# Design review: an antibody Fv against a Streptomyces ANTAR domain-containing protein

Target, an ANTAR domain-containing protein from Streptomyces: MTQHGHERPDGATGSDEEVAEEVAELKEEVAQLQQAVQSHAIVDQAIGLLVGLGQITPAEAWDALREVSMNTNTKLREVAETLIDWGCSGVLPGDIRAELEHRLMQQRRNSQCADVEPPTG

Starting Fv, numbered sequentially along each chain: VH: QVHLVQSGAEVKKPGASVKVSCKASGYTFTDYYIHWVRQAPGQRLEWMGWINPEKGNIRYSQKFQDRVTITRDTSASTAYMELSSLRSEDTAVYYCALTENNPRNYYLMIWGQGTMVTVSS VL: DIVMTQSPDSLAVSLGERATINCKSSQNLLSLLFAKNVLAWYQQKPGQPPKLLFYWASTRASGVPDRFSGSGSGTDFTLTISSLQAEDVAVYYCHQNRGLTNTFGGGTKVEIK

Folding the sequences together gives this model.
């Protein structure tokens, strides 16, 4: 039976270098995971915005974002960021606006949430 | 000052193609969508399509989608509309127009002078 | 495509009288995103490109005289000239951009009676 493990430290210098490399790899992995979490949160925020505006389900809102992303040649995260920024700035690119208007109107006619009155602003 | 200057009048035979140019000045070319609209003599305005000059994505009218090609050259600040397989009913004035106040650019505020295309045998 | 229907096709009005132009859309033009109707009005004089008069149905474009007003919502819209002037002789078009494609109404020609 052959084992190749780090169960036995061979020396302080070799052990310190292995730990330093592992720490660097873990830091890079943590940074990548944090970025993924942030991207997911931004998309979730945009989904929530569309649920409220469109009176549609979260699954339908996600489908709308995906369709807009595909039809405008814009990354999903970028579409989501644009919508969130639009909430603050009032600025929405014409292609994204047109695709959203179309998709929301189509989905709202078919949605189980269609009879829910929108929140009073 | 925002300004759109179109190429000159054209006379074409049935079955040929025509390519109309629209040179923009006085603004950042990639900030505003460019639309193409035509008008046959004594007839209504017909929307043909738009281009987002930044990304190059396009929307065509269903009526024209099989024969129209809209393009742009960002380095020349110029949009183009090419209509193929010309027929006598394609005789019209062809306009380019842009929306203003990106990204609320949903209305055609600035129009080119128009390009007369005559299709006759 | 959203169909835009204007009425009347032509309209003869005495100077100083009211001109009323109607536009009806086949679908609701209210934007779910902006809570405004994506409807514009254009004026076109012979040999000229169209000129924007109103957007968001009732918002006046720069330089448009006060005698013009735009109103309506949903599927029914109206352009009104309260006191017709000679320079108002033109064809008027409504236009929607709520959908994926744009469509114009058939136009209403306004003449002096």
């Amino acid at each position: 039976m052959t084992q190749h493990g780090h169960e036995r430290p061979d020396g302080a210098t070799g052990s310190d270098e292995e730990v330093a490399e592992e720490v660097a790899e873990l830091k890079e992995e943590v940074a990548q995971l944090q970025q993924a979490v942030q991207s997911h949160a931004i998309v979730d925020q945009a989904i929530g915005l569309l649920v409220g505006l469109g009176q549609i389900t979260p699954a339908e809102a996600w489908d709308a974002l995906r369709e807009v992303s595909m039809n405008t040649n814009t990354k999903l995260r970028e579409v989501a960021e644009t919508l969130i920024d639009w909430g603050c700035s009032g600025v929405l690119p014409g292609d994204i606006r047109a695709e959203l208007e179309h998709r929301l109107m189509q989905q709202r006619r078919n949605s189980q949430c269609a009879d829910v009155e929108p929140p009073t602003g | 000052q925002v300004h759109l200057v179109q190429s000159g009048a054209e006379v074409k035979k049935p079955g040929a193609s025509v390519k109309v140019s629209c040179k923009a000045s006085g603004y950042t070319f990639t900030d505003y969508y460019i639309h193409w609209v035509r008008q046959a003599p004594g007839q209504r305005l017909e929307w043909m399509g738009w281009i987002n000059p930044e990304k190059g994505n396009i929307r065509y009218s269903q009526k024209f989608q099989d024969r129209v090609t809209i393009t742009r050259d960002t380095s020349a600040s110029t949009a183009y509309m090419e209509l193929s397989s010309l027929r006598s009913e394609d005789t019209a004035v062809y306009y380019c127009a842009l929306t203003e106040n990106n990204p609320r650019n949903y209305y055609l505020m600035i129009w080119g002078q128009g390009t007369m295309v005559t299709v006759s045998s | 495509d959203i169909v835009m229907t204007q009425s009347p096709d032509s309209l003869a009005v005495s100077l100083g009288e009211r001109a009323t132009i109607n536009c009806k859309s086949s679908q609701n033009l209210l934007s779910l995103l902006f809570a405004k109707n994506v409807l514009a009005w254009y004026q076109q004089k012979p040999g000229q490109p169209p000129k924007l008069l109103f957007y968001w149905a009732s918002t006046r474009a720069s330089g448009v005289p006060d005698r013009f007003s735009g109103s309506g919502s949903g599927t029914d819209f109206t352009l009104t000239i309260s006191s017709l002037q000679a320079e108002d002789v033109a064809v008027y078009y409504c236009h929607q951009n709520r959908g994926l494609t744009n469509t114009f109404g058939g136009g209403t020609k306004v003449e002096i009676k």

All structures and binding effects here are computed, and none has been tested experimentally.

## 1. Heavy Asn101Lys, light Arg98Leu

The mutant carrying heavy Asn101Lys and light Arg98Leu is predicted to bind more tightly than the starting Fv. In CDR-L3, Leu98 keeps the backbone hydrogen bond to target Arg97 and adds packing against target Glu101 and Met105, whose nonpolar portions suit leucine. Heavy position 101 in CDR-H3, previously without a lasting contact, now grazes target Leu92 and Pro93. Neither mutation is tested alone, and both enter the template, the best design so far.

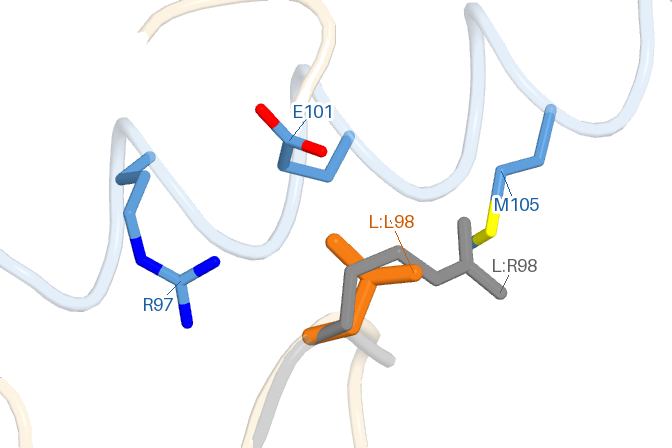
Light Arg98Leu beside target Arg97, Glu101 and Met105, with the old side chain gray, the new one orange and target residues blue. Each close-up shows one of several predicted models, with close polar atoms joined by dashes; the discussion ignores those that don't recur across predictions.

## 2. Heavy Lys101Tyr, light Leu33Ile

For heavy Lys101Tyr with light Leu33Ile, the predicted verdict is impaired binding. Heavy Tyr101 remains peripheral, while Ile33 in CDR-L1 keeps leucine's contacts with target Trp86, Arg97, Leu100 and Glu101 and adds Leu92. Elsewhere, heavy Tyr33 and Lys55 lose hydrogen bonds to target Gly94 and Asn73, which may outweigh the extra packing. The template stays.

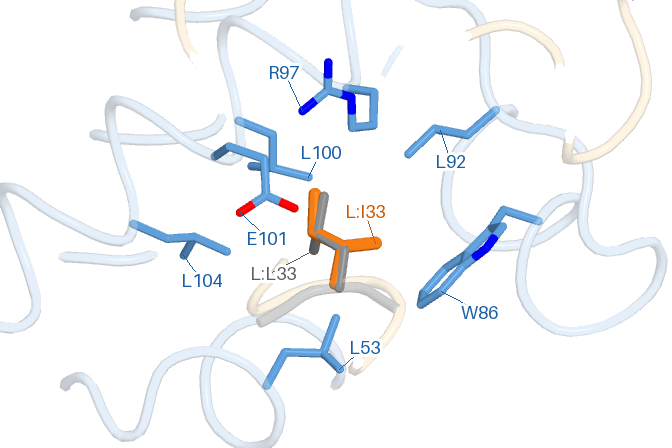
Light Leu33Ile among target Trp86, Leu92, Arg97, Leu100 and Glu101.

## 3. Heavy Arg59Tyr, light Phe34Ala

Set against the template, the heavy Arg59Tyr and light Phe34Ala mutant is expected to bind more weakly. Heavy position 59 in CDR-H2 trades its salt bridge with target Glu99 for hydrogen bonds to that residue and the target Asn71 backbone. Light Ala34 cannot reach target Trp86, Leu92 and Arg97 as the phenyl ring does. Losing either the charge pair or the aromatic cover could be responsible, and neither mutation is kept.

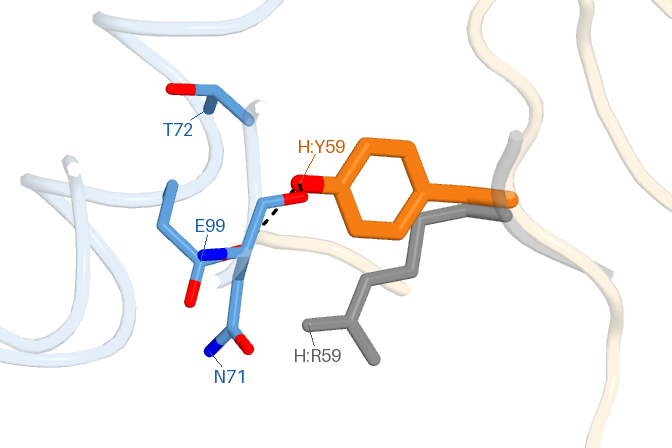
Heavy Arg59Tyr near target Asn71, Thr72 and Glu99.

## 4. Light Leu32Gln, Val38Asn, Gly99Ala

With light Leu32Gln, Val38Asn and Gly99Ala, the Fv is modeled to bind about as tightly as the template. Light Gln32 still rests on target Leu104 but gives up Arg108. Light positions 38 and 99 only skim the target before and after. This edge of the interface seems to tolerate more polarity without benefiting, so the template stands.

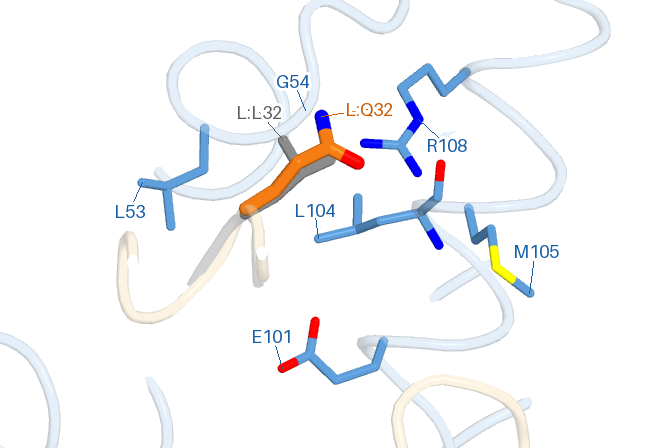
Light Leu32Gln beside target Glu101, Leu104, Met105 and Arg108.

## 5. Heavy Tyr33Glu, light Ser31Met, light Leu100Phe

Relative to the template, heavy Tyr33Glu with light Ser31Met and Leu100Phe greatly weakens the predicted association. In CDR-H1, tyrosine lies against target Asp95 and hydrogen bonds to it, whereas glutamate confronts it with another negative charge. Light Met31 replaces a hydrogen bond to target Glu101 with packing, and light Phe100 adds target Ala98 to its contacts with Glu99 and His102. Repulsion and lost hydrogen bonds are plausible causes, and all three mutations are dropped.

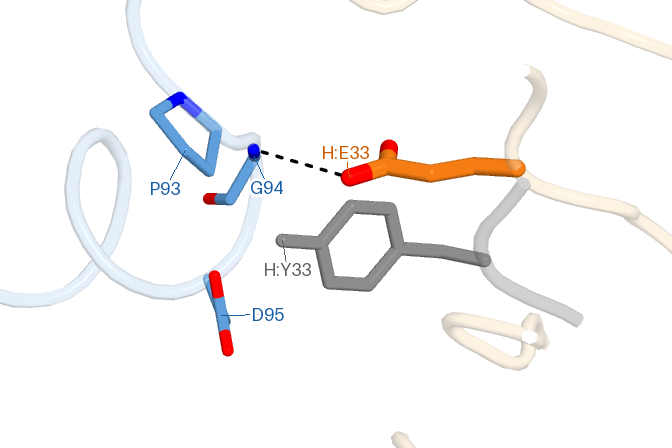
Heavy Tyr33Glu against target Pro93, Gly94 and Asp95.

## 6. Heavy Trp50Phe, Pro103Ser

The complex with heavy Trp50Phe and Pro103Ser is predicted to be tighter than the template's. The smaller CDR-H2 ring stays on target Asp95 but leaves Gly94, and heavy Ser103 brushes target Val91 and Leu92, as proline does. Nearby, heavy Arg104 gains packing against target Gly90, and heavy Lys55 against target Asn73. Removing proline may let CDR-H3 settle differently, although this pair does not separate the two effects. Both mutations join the template.

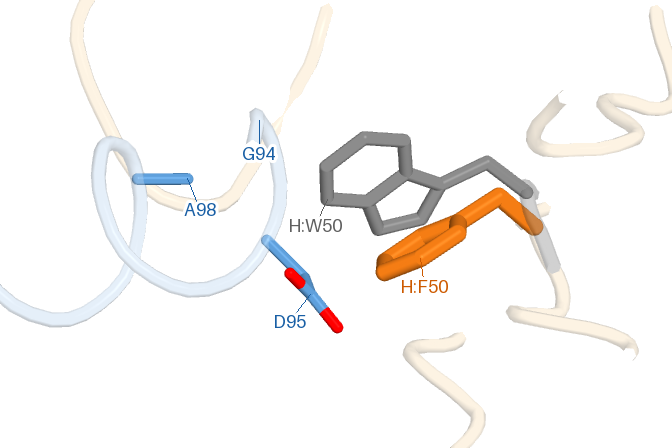
Heavy Trp50Phe beside target Gly94, Asp95 and Ala98.

## 7. Heavy Thr99Gln, light Leu98His, light Asn102Gln

The computed verdict on heavy Thr99Gln with light Leu98His and Asn102Gln is improved binding. Heavy Gln99 just reaches target Gly94, where threonine has no lasting contact. Light His98 keeps the backbone bond to target Arg97 and the packing against Glu101 but loses Met105, while light position 102 remains out of contact. Light Leu100 also picks up target Ala98. These small shifts do not clearly explain the gain. This mutant becomes the template.

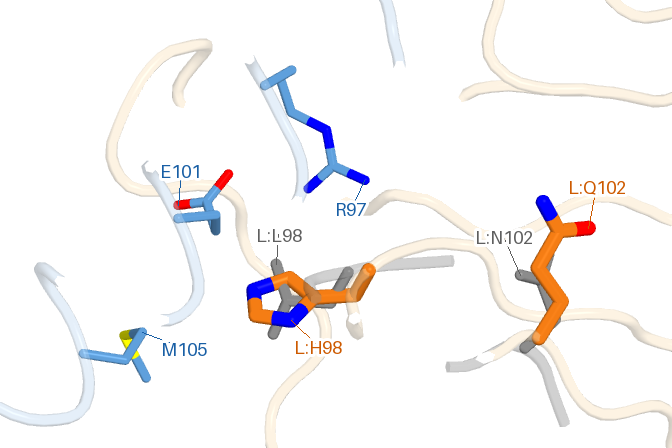
Light Leu98His and Asn102Gln with target Arg97, Glu101 and Met105.

## 8. Heavy Phe50Trp, light Ala57Thr, light His98Arg

The mutant with heavy Phe50Trp, light Ala57Thr and light His98Arg is expected to bind about the same as the template. Heavy Trp50 regains target Gly94, light Arg98 makes the same contacts as histidine, and light position 57 in CDR-L2 stays off the target. Two mutations restore starting residues with no evident net cost, suggesting some latitude at both sites. The template is unchanged.

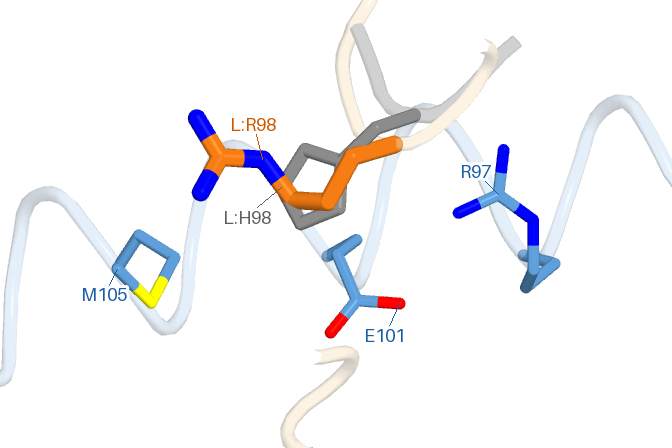
Light His98Arg beside target Arg97, Glu101 and Met105.

## 9. Heavy Tyr33Leu, Asn52Gln

With heavy Tyr33Leu and Asn52Gln, the Fv is modeled to bind far less tightly than the template. Leucine still touches target Gly94 but loses tyrosine's hydrogen bonds to the Gly94 and Asp95 backbone and the Asp95 side chain. The longer heavy Gln52 lies against target Asp95 without asparagine's hydrogen bond. Stripping two partners from one carboxylate is probably costly, and new hydrogen bonds from CDR-H3 do not compensate. Neither mutation is kept.

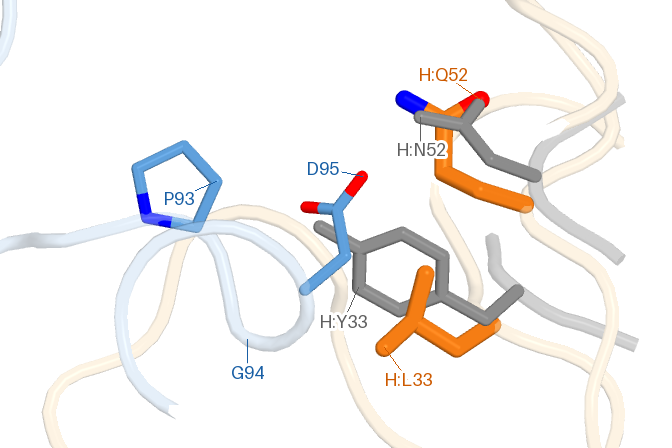
Heavy Tyr33Leu and Asn52Gln around target Pro93, Gly94 and Asp95.

## 10. Heavy Lys55Ala, light Ser31Gly

Relative to the template, heavy Lys55Ala with light Ser31Gly weakens the computed association. Heavy Ala55 retains the backbone hydrogen bond to target Asn73 but cannot form lysine's salt bridge with target Glu78. Light Gly31 lacks the hydroxyl that bonds to target Glu101. Each mutation removes a partner from an acidic residue, so either could contribute, and both are discarded.

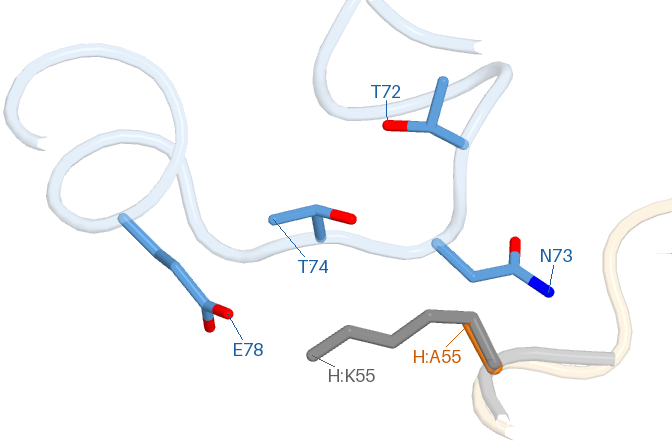
Heavy Lys55Ala near target Thr72, Asn73, Thr74 and Glu78.

## 11. Heavy Arg59Ile, Tyr106Lys

The complex with heavy Arg59Ile and Tyr106Lys is predicted to be looser than the template's. Isoleucine reduces the salt bridge with target Glu99 to a glancing contact. In CDR-H3, Lys106 gives up tyrosine's hydrogen bond to the target Leu92 backbone and its packing against Gly94, and it places a positive charge beside target Arg97. Charge matching appears poorer at both sites, and the template stays.

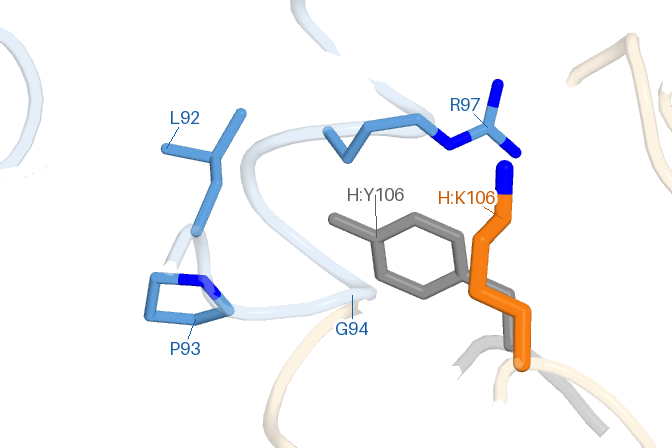
Heavy Tyr106Lys beside target Leu92, Pro93, Gly94 and Arg97.

## 12. Heavy Gly56Ser, light Leu33Arg, light Leu100Ile

For heavy Gly56Ser with light Leu33Arg and Leu100Ile, the predicted verdict is severely impaired binding. The mutant cannot be placed reliably on the target, so its contacts are unknown. In the template, heavy Gly56 skims target Asn73, light Leu100 covers target Ala98, Glu99 and His102, and light Leu33 sits against target Trp86, Arg97 and Leu100. Arginine may fit poorly in that largely nonpolar site next to target Arg97, but this is conjecture. Nothing is carried forward.

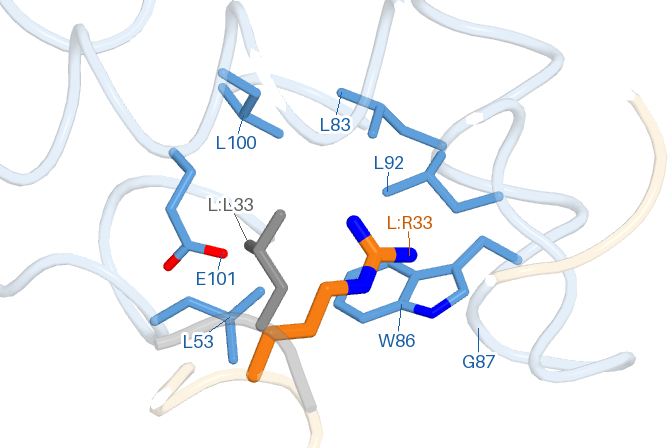
Light Leu33Arg laid onto the template's pose, near target Leu53, Trp86, Leu92 and Leu100.

## 13. Light Ser31Leu, Leu33Ile

Set against the template, the light Ser31Leu and Leu33Ile mutant is expected to bind more weakly. Light Leu31 lies against target Arg97 and Glu101 but lacks serine's hydrogen bond. Light Ile33 keeps leucine's partners, adding target Leu53 and a backbone bond to target Glu101. The missing hydroxyl may matter, as may isoleucine's branching, which also appears in mutant 2. Both mutations are dropped.

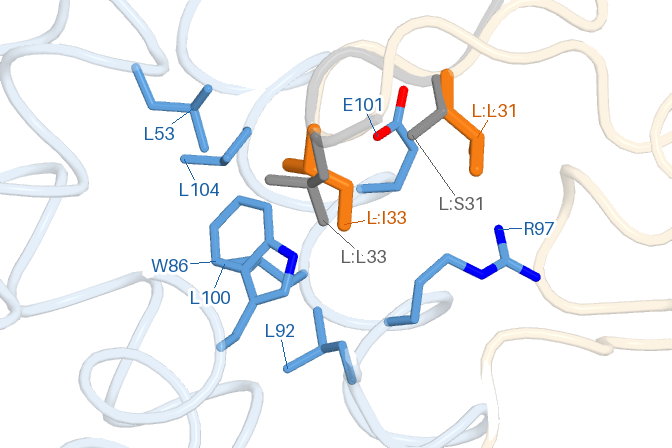
Light Leu33Ile and Ser31Leu among target Leu53, Trp86, Arg97, Leu100 and Glu101.

## 14. Heavy Tyr33Ser, heavy Ser103Trp, light Phe34Ser

With heavy Tyr33Ser, heavy Ser103Trp and light Phe34Ser, the Fv is modeled to bind much less tightly than the template. Heavy Ser33 loses hold of target Gly94 and Asp95, and light Ser34 of target Trp86, Leu92 and Arg97. Heavy Trp103, as peripheral as the serine it replaces, only grazes target Gly90 and Val91. Bulk at the rim apparently cannot replace two central aromatic rings, and the template stands.

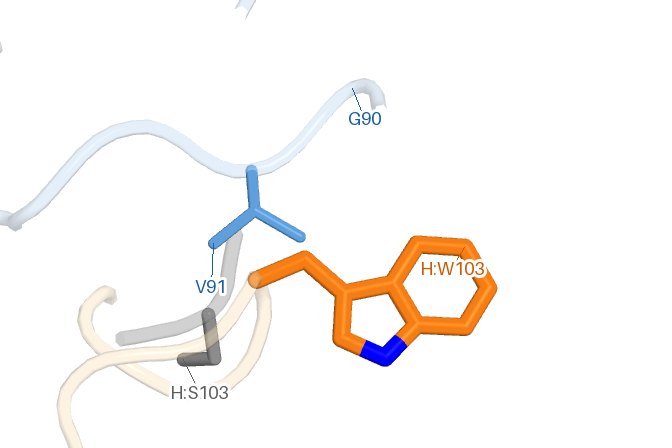
Heavy Ser103Trp beside target Gly90 and Val91.

## 15. Heavy Asn52Gln, Lys55Leu, Arg59Gly

Relative to the template, heavy Asn52Gln, Lys55Leu and Arg59Gly sharply weaken the predicted association. These CDR-H2 mutations remove, respectively, the hydrogen bond to target Asp95 and the salt bridges to target Glu78 and Glu99. Heavy Asn57 also switches its hydrogen bond from target Asp95 to the Thr72 backbone. Leaving three acidic residues short of partners probably accounts for the large loss. None of the mutations is retained.

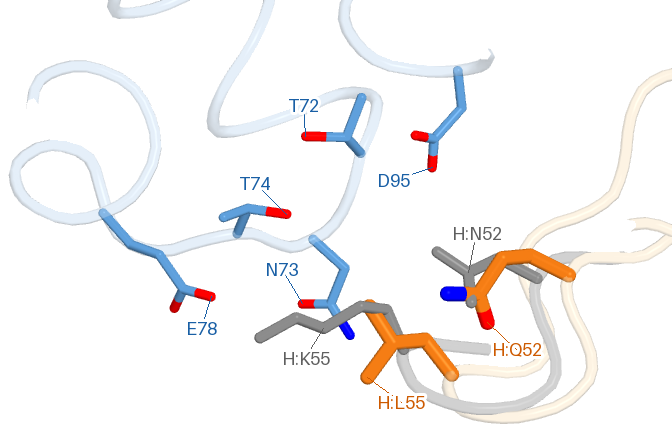
Heavy Lys55Leu and Asn52Gln near target Asn73, Thr74, Glu78 and Asp95.

## 16. Heavy Ser103Pro, light Ser31Gly

The complex with heavy Ser103Pro and light Ser31Gly is computed to be less tight than the template's. Heavy position 103 stays marginal, now brushing target Leu92 and Gly94, while light Gly31 again loses the hydrogen bond to target Glu101. That loss, shared with mutant 10, is a plausible cause, although the restored proline may contribute. The template is kept.

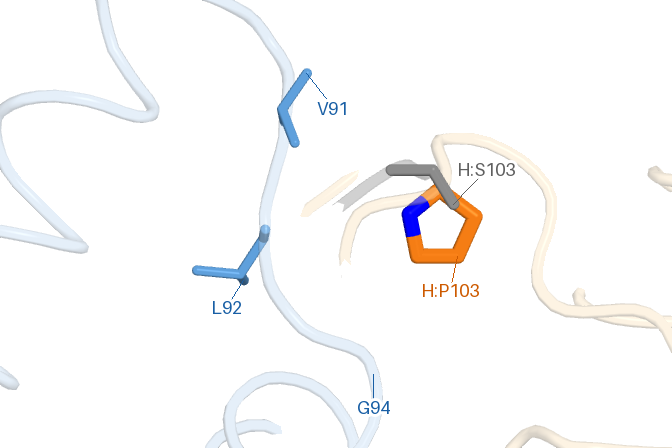
Heavy Ser103Pro beside target Val91, Leu92 and Gly94.

## The resulting design

Mutant 7 is the best overall and is predicted to bind far more tightly than the starting Fv. It carries heavy Trp50Phe, Thr99Gln, Asn101Lys and Pro103Ser, with light Arg98His and Asn102Gln.

Final Fv: VH: QVHLVQSGAEVKKPGASVKVSCKASGYTFTDYYIHWVRQAPGQRLEWMGFINPEKGNIRYSQKFQDRVTITRDTSASTAYMELSSLRSEDTAVYYCALQEKNSRNYYLMIWGQGTMVTVSS VL: DIVMTQSPDSLAVSLGERATINCKSSQNLLSLLFAKNVLAWYQQKPGQPPKLLFYWASTRASGVPDRFSGSGSGTDFTLTISSLQAEDVAVYYCHQNHGLTQTFGGGTKVEIK

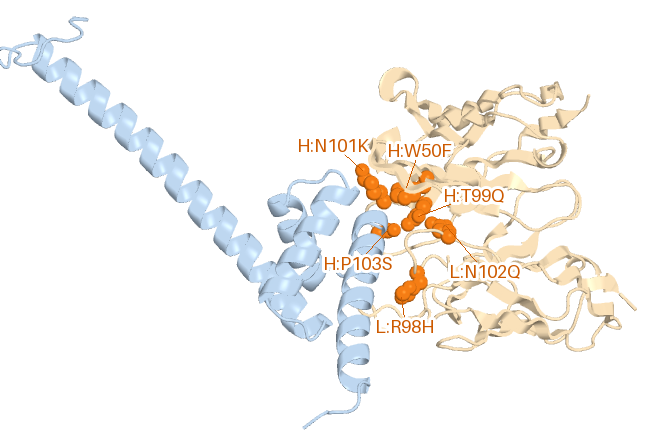
The final complex, with the target pale blue, the binder pale orange and side chains that differ from the start as orange spheres.

## What this target wants

Because every mutant combines mutations, the preferences at single positions are inferred. The predictions favor hydrogen bond donors around target Asp95, namely heavy Tyr33, Asn52 and Asn57, with an aromatic ring at heavy position 50. Every mutant lacking heavy Tyr33 is predicted to bind far worse. The target's other contacted acids favor matching partners: heavy Lys55 for Glu78, heavy Arg59 for Glu99 and light Ser31 for Glu101.

Across target Trp86, Leu92, Arg97 and Leu100, the predictions favor nonpolar and aromatic cover from light Leu33, light Phe34 and heavy Tyr106. The modeled gains leave these anchors intact while varying heavy position 50, CDR-H3 and CDR-L3, making those the most promising places to explore. The predictions argue against negative charge beside target Asp95, new positive charge at heavy 106 or light 33 near target Arg97, small residues in place of the central rings, and trading polar bonds for extra packing.